Client: The target is an Hpt domain-containing protein from Succinimonas amylolytica, with this sequence: MITVQKLNYFGADVSSGLRRCSGMADFYLEMVTKVLDDTPRFDELEQAVKEGRLHEAFEIAHSLKGVYANLSLEPVLAPISRITEMLRREEPGDYDTLIQEIREKHAELCALARED

The starting binder is a nanobody: QVQLVESGGGLVQAGGSLRLSCAASGRTDSIFLVGWFRQAPGKEREFVAAILWSSGSTYYADSVKGRFTISRDNAKNTVYLQMNSLKPEDTAVYYCAAITGFEGVSLLAESFAYWGQGTQVTVSS

The predicted pose of the binder on its target:
């Protein structure tokens, strides 16, 4: 299960996340637990990029940025923010590397949640 | 496009109980979280309790834990706040509020897009 100690280890800005939750740790941890299921959203982003649907990809990335910024999950937020800005400008570039970074950081969080 | 209407406020003696209701209408399938806030004269609106629409998980401010219970009647699209062991400090206008969608979710009043009109609760000593 996700805990404050695991989130601190992961590199989340827990104090900011708790502040947005009025200091309610149980609410914050429940919201973080919900993003553990985000793999389908990363799949949608990847598919949109693969098919050249960059405006749709931007909307997906921008929505993810809002979620992860609100929860202060900095290690996942960083590559999300980078891909969001590339997509906003519709720049050519290696989107696959950024998506892989998102998946790796997200997987680290999921692995921590499974630890006893 | 969610409308919220509170009811059940009133005057009650310290130690008494009241149950507030918040009837939701419109696009209630879009609701993610419903919360209760309160505002006493000259004070800022403060968080009281919230219920997560999908799971039914509940959350309480420390000042009301053990005394207040938030619940939901799925059939009526109505959220309740059962307030027991009321104190004069609980005197306030109580507001029901809702967040639709997960993005930007928080327990800060500014994050709630939909608000009821408020219902007055007055607790006399």
């Amino acid at each position: 299960m996700i805990t404050v100690q695991k989130l601190n280890y992961f590199g989340a800005d827990v104090s900011s996340g708790l502040r947005r939750c009025s200091g309610m740790a149980d609410f914050y941890l429940e919201m973080v637990t919900k993003v553990l299921d985000d793999t389908p959203r990363f799949d949608e982003l990847e598919q949109a990029v693969k098919e050249g649907r960059l405006h749709e990809a931007f909307e997906i990335a921008h929505s993810l940025k809002g979620v992860y910024a609100n929860l202060s999950l900095e290690p996942v937020l960083a590559p999300i923010s980078r891909i969001t800005e590339m997509l906003r400008r519709e720049e050519p570039g290696d989107y696959d590397t950024l998506i892989q970074e998102i998946r790796e950081k997200h997987a680290e969080l999921c692995a921590l949640a499974r630890e006893d | 496009q969610v409308q919220l209407v509170e009811s059940g406020g009133g005057l009650v003696q310290a130690g008494g109980s009241l149950r507030l209701s918040c009837a939701a209408s419109g696009r209630t399938d879009s609701i993610f979280l419903v919360g209760w806030f309160r505002q006493a004269p000259g004070k800022e609106r403060e968080f009281v309790a919230a219920i997560l629409w999908s799971s039914g998980s509940t959350y309480y401010a420390d000042s009301v834990k053990g005394r207040f219970t938030i619940s939901r009647d799925n059939a009526k699209n109505t959220v309740y706040l059962q307030m027991n062991s009321l104190k004069p400090e609980d005197t306030a206008v109580y507001y029901c509020a809702a967040i639709t969608g997960f993005e930007g979710v928080s327990l800060l009043a500014e994050s709630f897009a939909y608000w009821g009109q408020g219902t007055q609760v007055t607790v006399s000593s």

Where do they meet?

Consultant: The site is mostly helical. Target Phe27, Met31, Val35, Val67 and Leu71 offer a hydrophobic surface, and a target loop carrying Ser22 and Met24 follows Arg20 and Cys21. All three nanobody CDR loops take part, especially CDR3. Numbering is sequential along each chain, not an antibody scheme. Every structure and outcome here is computed, with nothing measured in a laboratory.

Client: The first round is Phe102→Val + Glu103→Gly + Leu108→Phe, all in the binder's CDR3. Phe102 rests against target Met31, Lys34, Val35, Val67 and Leu71, Glu103 against target Gly66 and Val67, and Leu108 against target Arg20. What happens?

Consultant: The modelled interface deteriorates sharply, and the binder has no reliable placement. Valine may be too short to cover the surface beneath the phenyl ring, though the other substitutions could contribute.

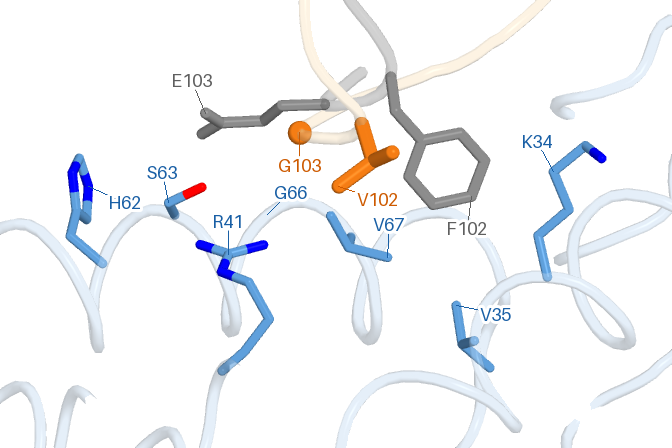
Phe102→Val + Glu103→Gly near target Lys34, Val35, Gly66 and Val67, with old side chains gray, new ones orange and target residues blue. Here and below, any dashes link polar atoms that lie close in one sampled model; the text follows the consensus of the predictions, so the two can differ.

Client: What about Glu103→Val + Val105→Gln + Leu108→Gln? Besides the two positions just described, this changes Val105, which touches target Met31 and hydrogen-bonds through its backbone to target Asn70.

Consultant: The predicted effect is strongly negative. Val103 finds no lasting partner, both glutamines only graze the target, and binder Leu107 loses its contacts with target Cys21 and Ser22. Polar amides probably replace the hydrophobic packing poorly.

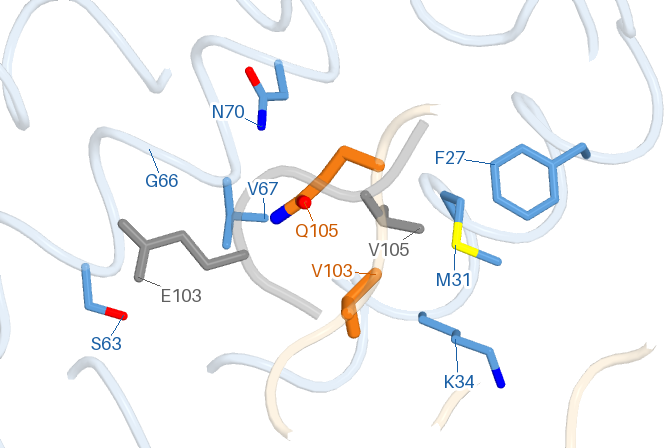
Val105→Gln + Glu103→Val near target Phe27, Met31, Val67 and Asn70.

Client: And Leu33→Phe + Tyr59→Trp? Leu33 in CDR1 touches target Phe27, while Tyr59 in CDR2 lies against target Asp26 and Phe27.

Consultant: That design is predicted to bind more weakly. Phe33 keeps its partner and Trp59 also reaches target Met24, Glu30 and Met31, but binder Leu52 loses target Met31. The larger ring may displace a useful neighbor.

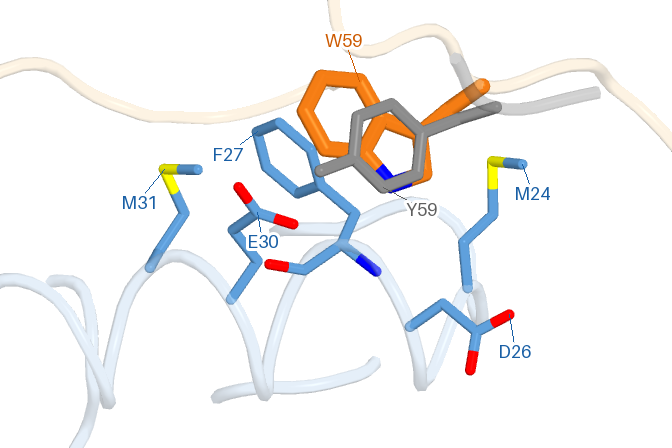
Tyr59→Trp among target Met24, Asp26, Phe27, Glu30 and Met31.

Client: Next is Ser54→Arg + Val105→Thr + Leu107→Gly. Ser54 in CDR2 grazes target Lys34, and Val105 touches target Met31. Leu107 nestles against target Cys21, Met24 and Phe27, its backbone hydrogen-bonding to target Ser22 and the Arg20 backbone.

Consultant: The modelled interface deteriorates. The binder shifts, Arg54 and Gly107 make only glancing contacts, and binder Phe102 leaves target Lys34 and Val35. Thr105 adds a hydrogen bond to target Asn70, apparently too little to offset the missing leucine.

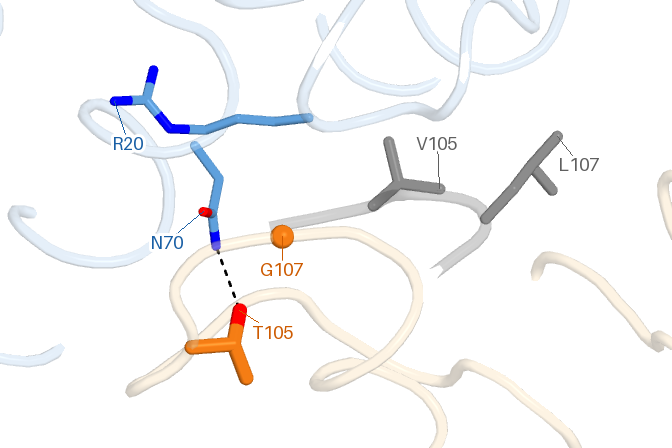
Leu107→Gly + Val105→Thr near target Arg20 and Asn70, with the old binder laid onto the new pose.

Client: How does Ser55→Asp + Ser57→Lys + Gly104→Arg fare? Both CDR2 serines brush target Glu30, and Gly104 brushes target Asn70.

Consultant: The predicted effect is about neutral, so the starting design remains the running best. Lys57 forms a salt bridge with target Glu30, and Asp55 with target Lys34, while Arg104 only skims target Asn70. Asp55 also sits near the like-charged Glu30, and that repulsion may cancel some benefit.

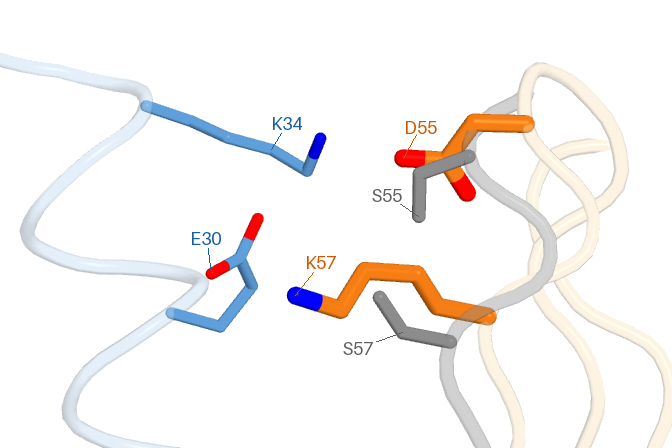
Ser57→Lys + Ser55→Asp beside target Glu30 and Lys34.

Client: What of Glu103→Leu + Gly104→Thr + Leu107→His? The first two positions face target Gly66, Val67 and Asn70, and Leu107 holds the target loop.

Consultant: This is predicted to destabilize the complex severely, leaving no dependable pose. Histidine's polar ring may suit the leucine's hydrophobic niche badly, although its effect is not isolated.

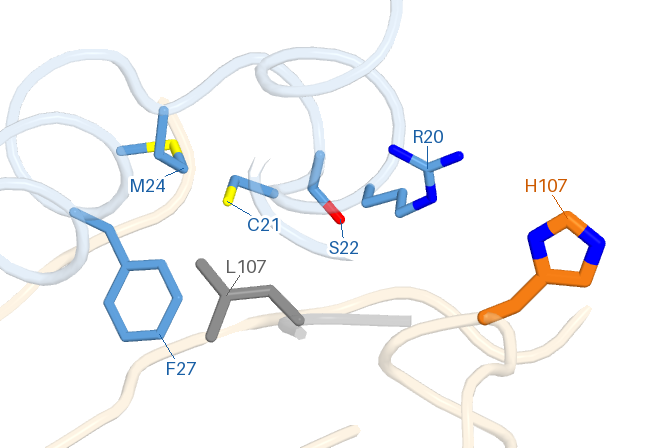
Leu107→His, overlaid on the earlier pose, near target Cys21, Met24 and Phe27.

Client: And Ser54→Arg + Leu107→Tyr, changing the light contact with target Lys34 and the packing against target Cys21, Met24 and Phe27?

Consultant: Predicted binding is far weaker, with no convincing arrangement of the partners. Taken with glycine and histidine, tyrosine suggests that position 107 needs leucine's size and shape as well as its hydrophobicity.

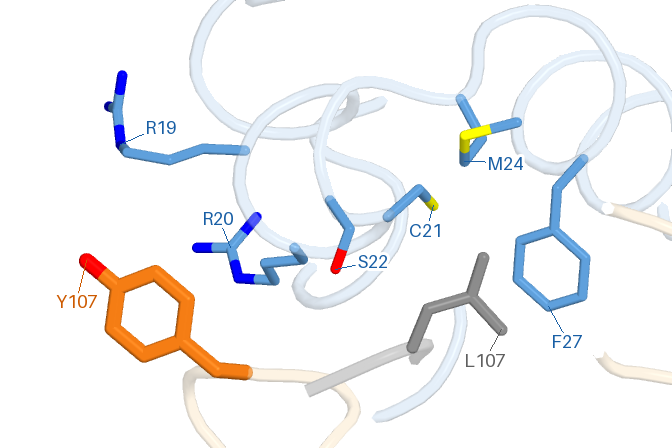
Leu107→Tyr, overlaid on the earlier pose, near target Arg20, Cys21, Met24 and Phe27.

Client: Then comes Phe102→Trp + Leu107→Gly. The old residues cover the target's Met31 patch and its loop, respectively.

Consultant: The modelled interface deteriorates greatly, and the pose is uncertain. The earlier Gly107 design suffered less, so tryptophan's bulk may add a penalty, but the accompanying substitutions differ.

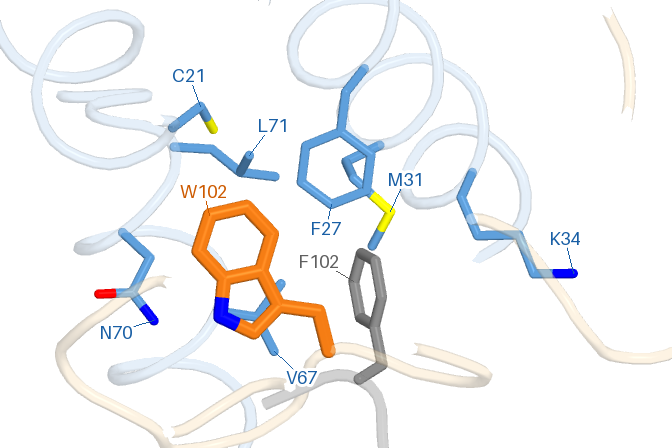
Phe102→Trp among target Met31, Lys34, Val67 and Leu71.

Client: What about Ser54→Ala + Val105→Leu + Ser106→Lys? In order, the old residues meet target Lys34 lightly, Met31 and Asn70, and Arg20.

Consultant: The predicted effect is heavily negative, with no trustworthy contacts to inspect. Lysine might repel target Arg20, and leucine might crowd the space that valine fills.

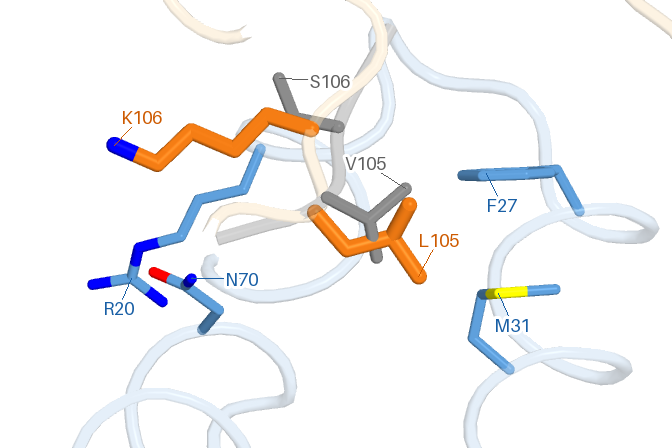
Val105→Leu + Ser106→Lys near target Arg20, Phe27, Met31 and Asn70.

Client: And Leu52→Gly + Phe102→Tyr + Glu103→Met? Leu52 in CDR2 leans on target Glu30 and Met31, while the CDR3 pair shares target Val67.

Consultant: The variant is predicted to bind much more weakly and has no clear docking position. Plausibly, glycine removes useful packing while tyrosine brings a hydroxyl into a largely nonpolar patch.

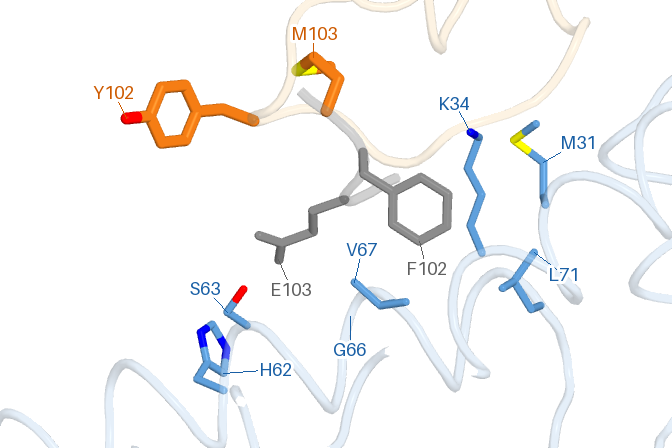
Phe102→Tyr + Glu103→Met, overlaid on the earlier pose, near target Met31, Gly66, Val67 and Leu71.

Client: How about Phe32→Asn + Ser106→Glu? Phe32 in CDR1 covers target Met31 and Lys34, and Ser106 touches target Arg20.

Consultant: Together they are predicted to destabilize the complex greatly, and no credible pose emerges. Glutamate could in principle pair with the arginine, but designs with either charge at 106 fare badly. Space may be limited there, or losing the Phe32 ring may dominate.

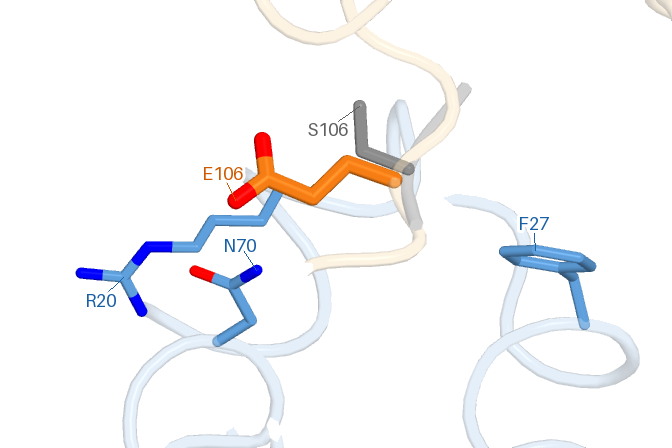
Ser106→Glu near target Arg20, Phe27 and Asn70.

Client: Next is Phe102→Met + Ser106→Gly, replacing the ring on the target's Met31 patch and the serine against target Arg20.

Consultant: The modelled interface improves, and this becomes the running best. Met102 keeps target Met31, Lys34 and Val67, while Gly106 skims target Arg20, Phe27 and Asn70. Binder Glu103 loses its packing, so the contacts don't explain the gain. Glycine may let the loop settle more comfortably.

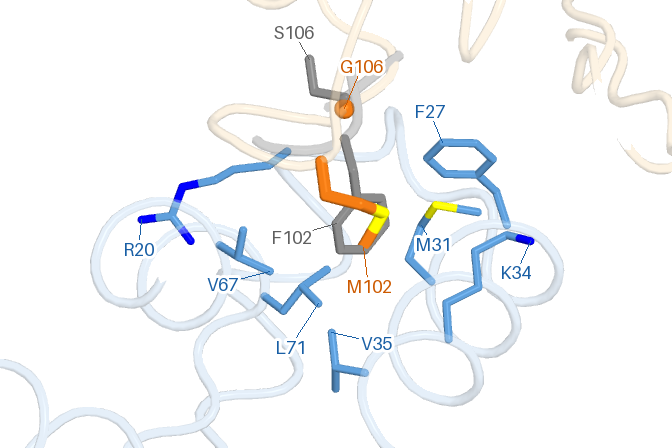
Phe102→Met + Ser106→Gly near target Arg20, Met31, Lys34 and Val67.

Client: On that design, what does Ser55→Leu + Leu108→Pro + Ser111→Glu do? Ser55 brushes target Glu30, and target Arg20 meets Leu108 closely and Ser111 faintly.

Consultant: The predicted effect is very negative, leaving the binder's position unresolved. Proline restricts the backbone and could distort the hydrogen bonds of neighboring Leu107.

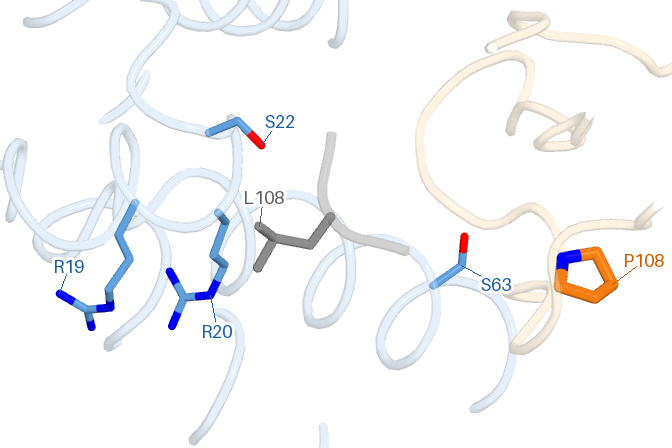
Leu108→Pro, overlaid on the earlier pose, near target Arg19, Arg20 and Ser22.

Client: And Phe32→His + Tyr59→Gly + Gly104→Leu? Phe32 touches target Met31 and Lys34. Tyr59 lies on target Asp26 and Phe27 and now hydrogen-bonds to Glu30, while Gly104's backbone bonds to target Asn70.

Consultant: The modelled interface deteriorates badly, with no reliable pose. Removing one aromatic ring and making another more polar probably costs important packing.

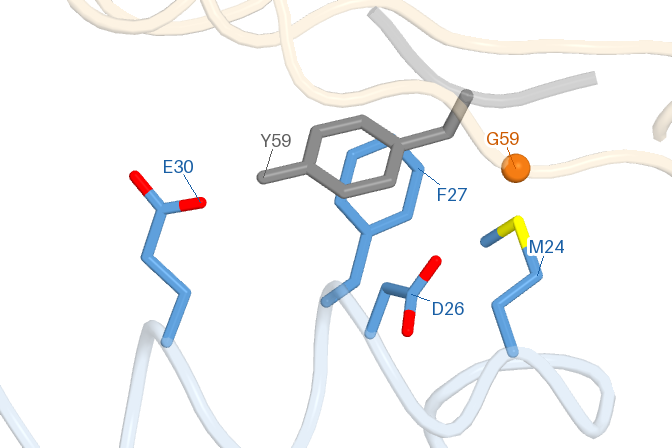
Tyr59→Gly beside target Met24, Asp26, Phe27 and Glu30.

Client: What about Trp53→Gly + Gly104→His + Ala109→Pro? Trp53 in CDR2 and Ala109 in CDR3 have no persistent target contact, and Gly104 has that bond to target Asn70.

Consultant: This is predicted to stabilize the complex, and all three carry forward. His104 only grazes target Asn70, and the other two still lack steady partners. Elsewhere, binder framework Phe47 gains target Met24, binder Ser57 hydrogen-bonds to target Glu30, and binder Glu103 regains target Gly66. Binder Phe32 loses target Lys34, however, and Val105 its bond to target Asn70. Any benefit is probably indirect, through loop shape.

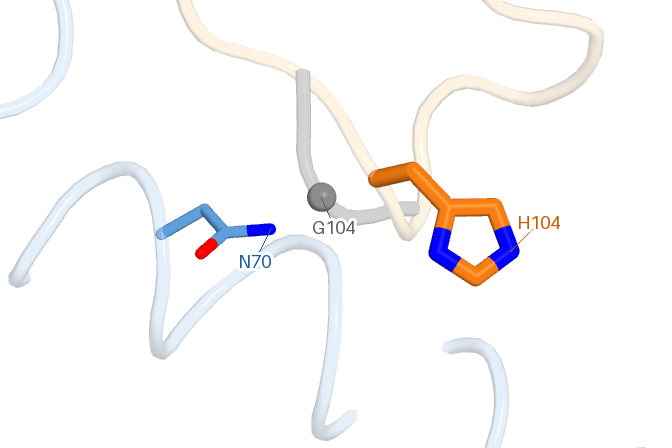
Gly104→His beside target Asn70.

Client: Then Val34→Ser + Ser55→Gly + Met102→Phe? The binder's Val34, in CDR1, has no regular target contact. Ser55 brushes target Glu30, and Met102 touches target Met31, Lys34 and Val67.

Consultant: The design is predicted to bind more tightly and becomes the running best. The restored Phe102 keeps those partners and adds target Val35, while Ser34 and Gly55 make no lasting contact. Fuller packing may help, which cautions against crediting methionine for the earlier gain, but neither round isolates position 102.

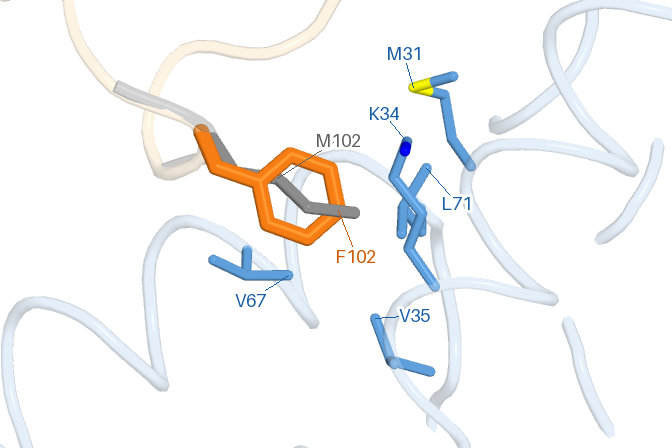
Met102→Phe among target Met31, Lys34, Val35, Val67 and Leu71.

Client: How does Phe32→Leu + Tyr59→Phe + Leu107→Gln compare? Phe32 touches target Met31, Tyr59 engages target Asp26, Phe27 and Glu30, and Leu107 holds the target loop.

Consultant: The predicted effect is strongly negative. The binder moves, Gln107 merely skims target Arg19 and Arg20, and binder Phe102 loses target Lys34 and Val35. Leu32 touches target Met31 and Lys34, and Phe59 target Met24 and Asp26. Losing the leucine anchor and tyrosine's hydrogen bond likely permits the shift.

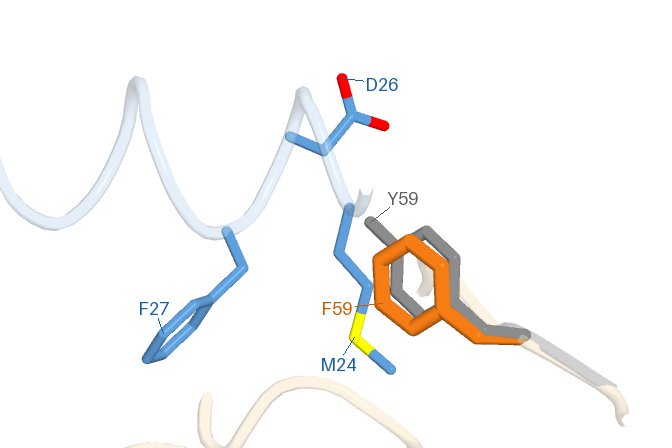
Tyr59→Phe near target Met24, Asp26 and Phe27, with the old binder laid onto the new pose.

Client: And Leu33→Ile + Ser57→Leu + Leu107→Ala? Leu33 touches target Phe27, Ser57 bonds to target Glu30, and Leu107 lies against target Cys21, Met24 and Phe27.

Consultant: The modelled interface deteriorates steeply, and no pose is dependable. Alanine is probably too small for the niche, and leucine at 57 cannot supply serine's hydroxyl.

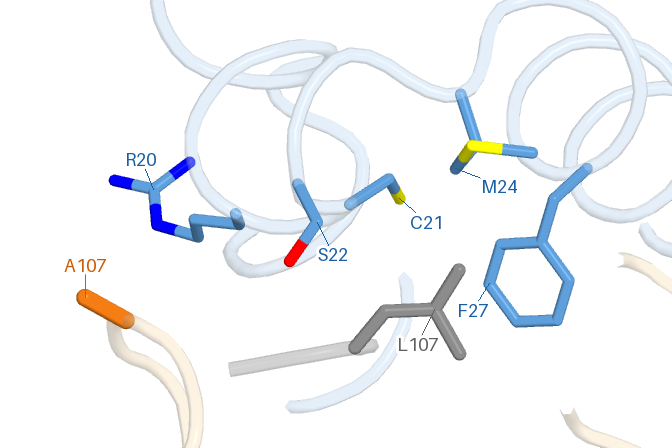
Leu107→Ala, overlaid on the earlier pose, near target Cys21, Met24 and Phe27.

Client: Which design is best overall?

Consultant: The one carrying Val34→Ser + Trp53→Gly + Ser55→Gly + Gly104→His + Ser106→Gly + Ala109→Pro. It is predicted to bind far more tightly than the start, with a confidently modelled interface. Its sequence is: QVQLVESGGGLVQAGGSLRLSCAASGRTDSIFLSGWFRQAPGKEREFVAAILGSGGSTYYADSVKGRFTISRDNAKNTVYLQMNSLKPEDTAVYYCAAITGFEHVGLLPESFAYWGQGTQVTVSS

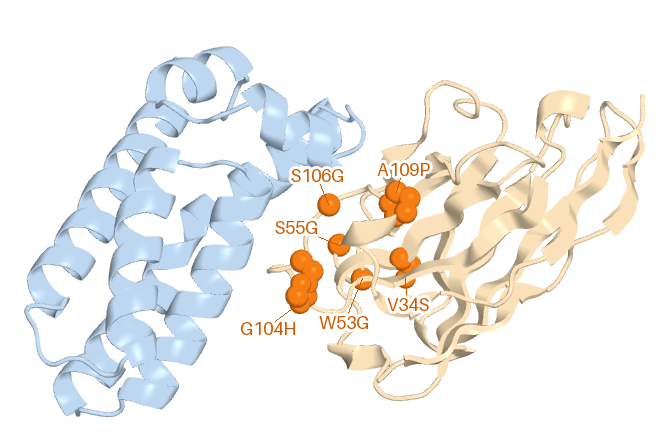
The whole final complex, with the target pale blue, the binder pale orange and side chains that differ from the start as orange spheres.

Client: So what does this target want from a binder?

Consultant: The predictions favor two hydrophobic anchors in CDR3. Binder Leu107 fits against target Cys21, Met24 and Phe27, with backbone bonds to Arg20 and Ser22. Binder Phe102 covers target Met31, Lys34, Val35 and Val67, and methionine appears tolerated in its place.

Around these, they favor nonpolar binder residues at 32, 33, 52 and 105 over target Phe27 and Met31, and leucine at 108 against target Arg20. The hydroxyl-bearing Ser57 and Tyr59 suit target Glu30, and binder Glu103 lies along target Ser63 and Gly66. Gains accompany glycine or proline at nearby loop positions with little direct contact, though no substitution is tested alone.

With that same caution, the predictions argue against replacing Leu107 or Tyr59, putting valine, tyrosine or tryptophan at 102, placing a long charged side chain at 106, or trading hydrophobic packing for polar groups.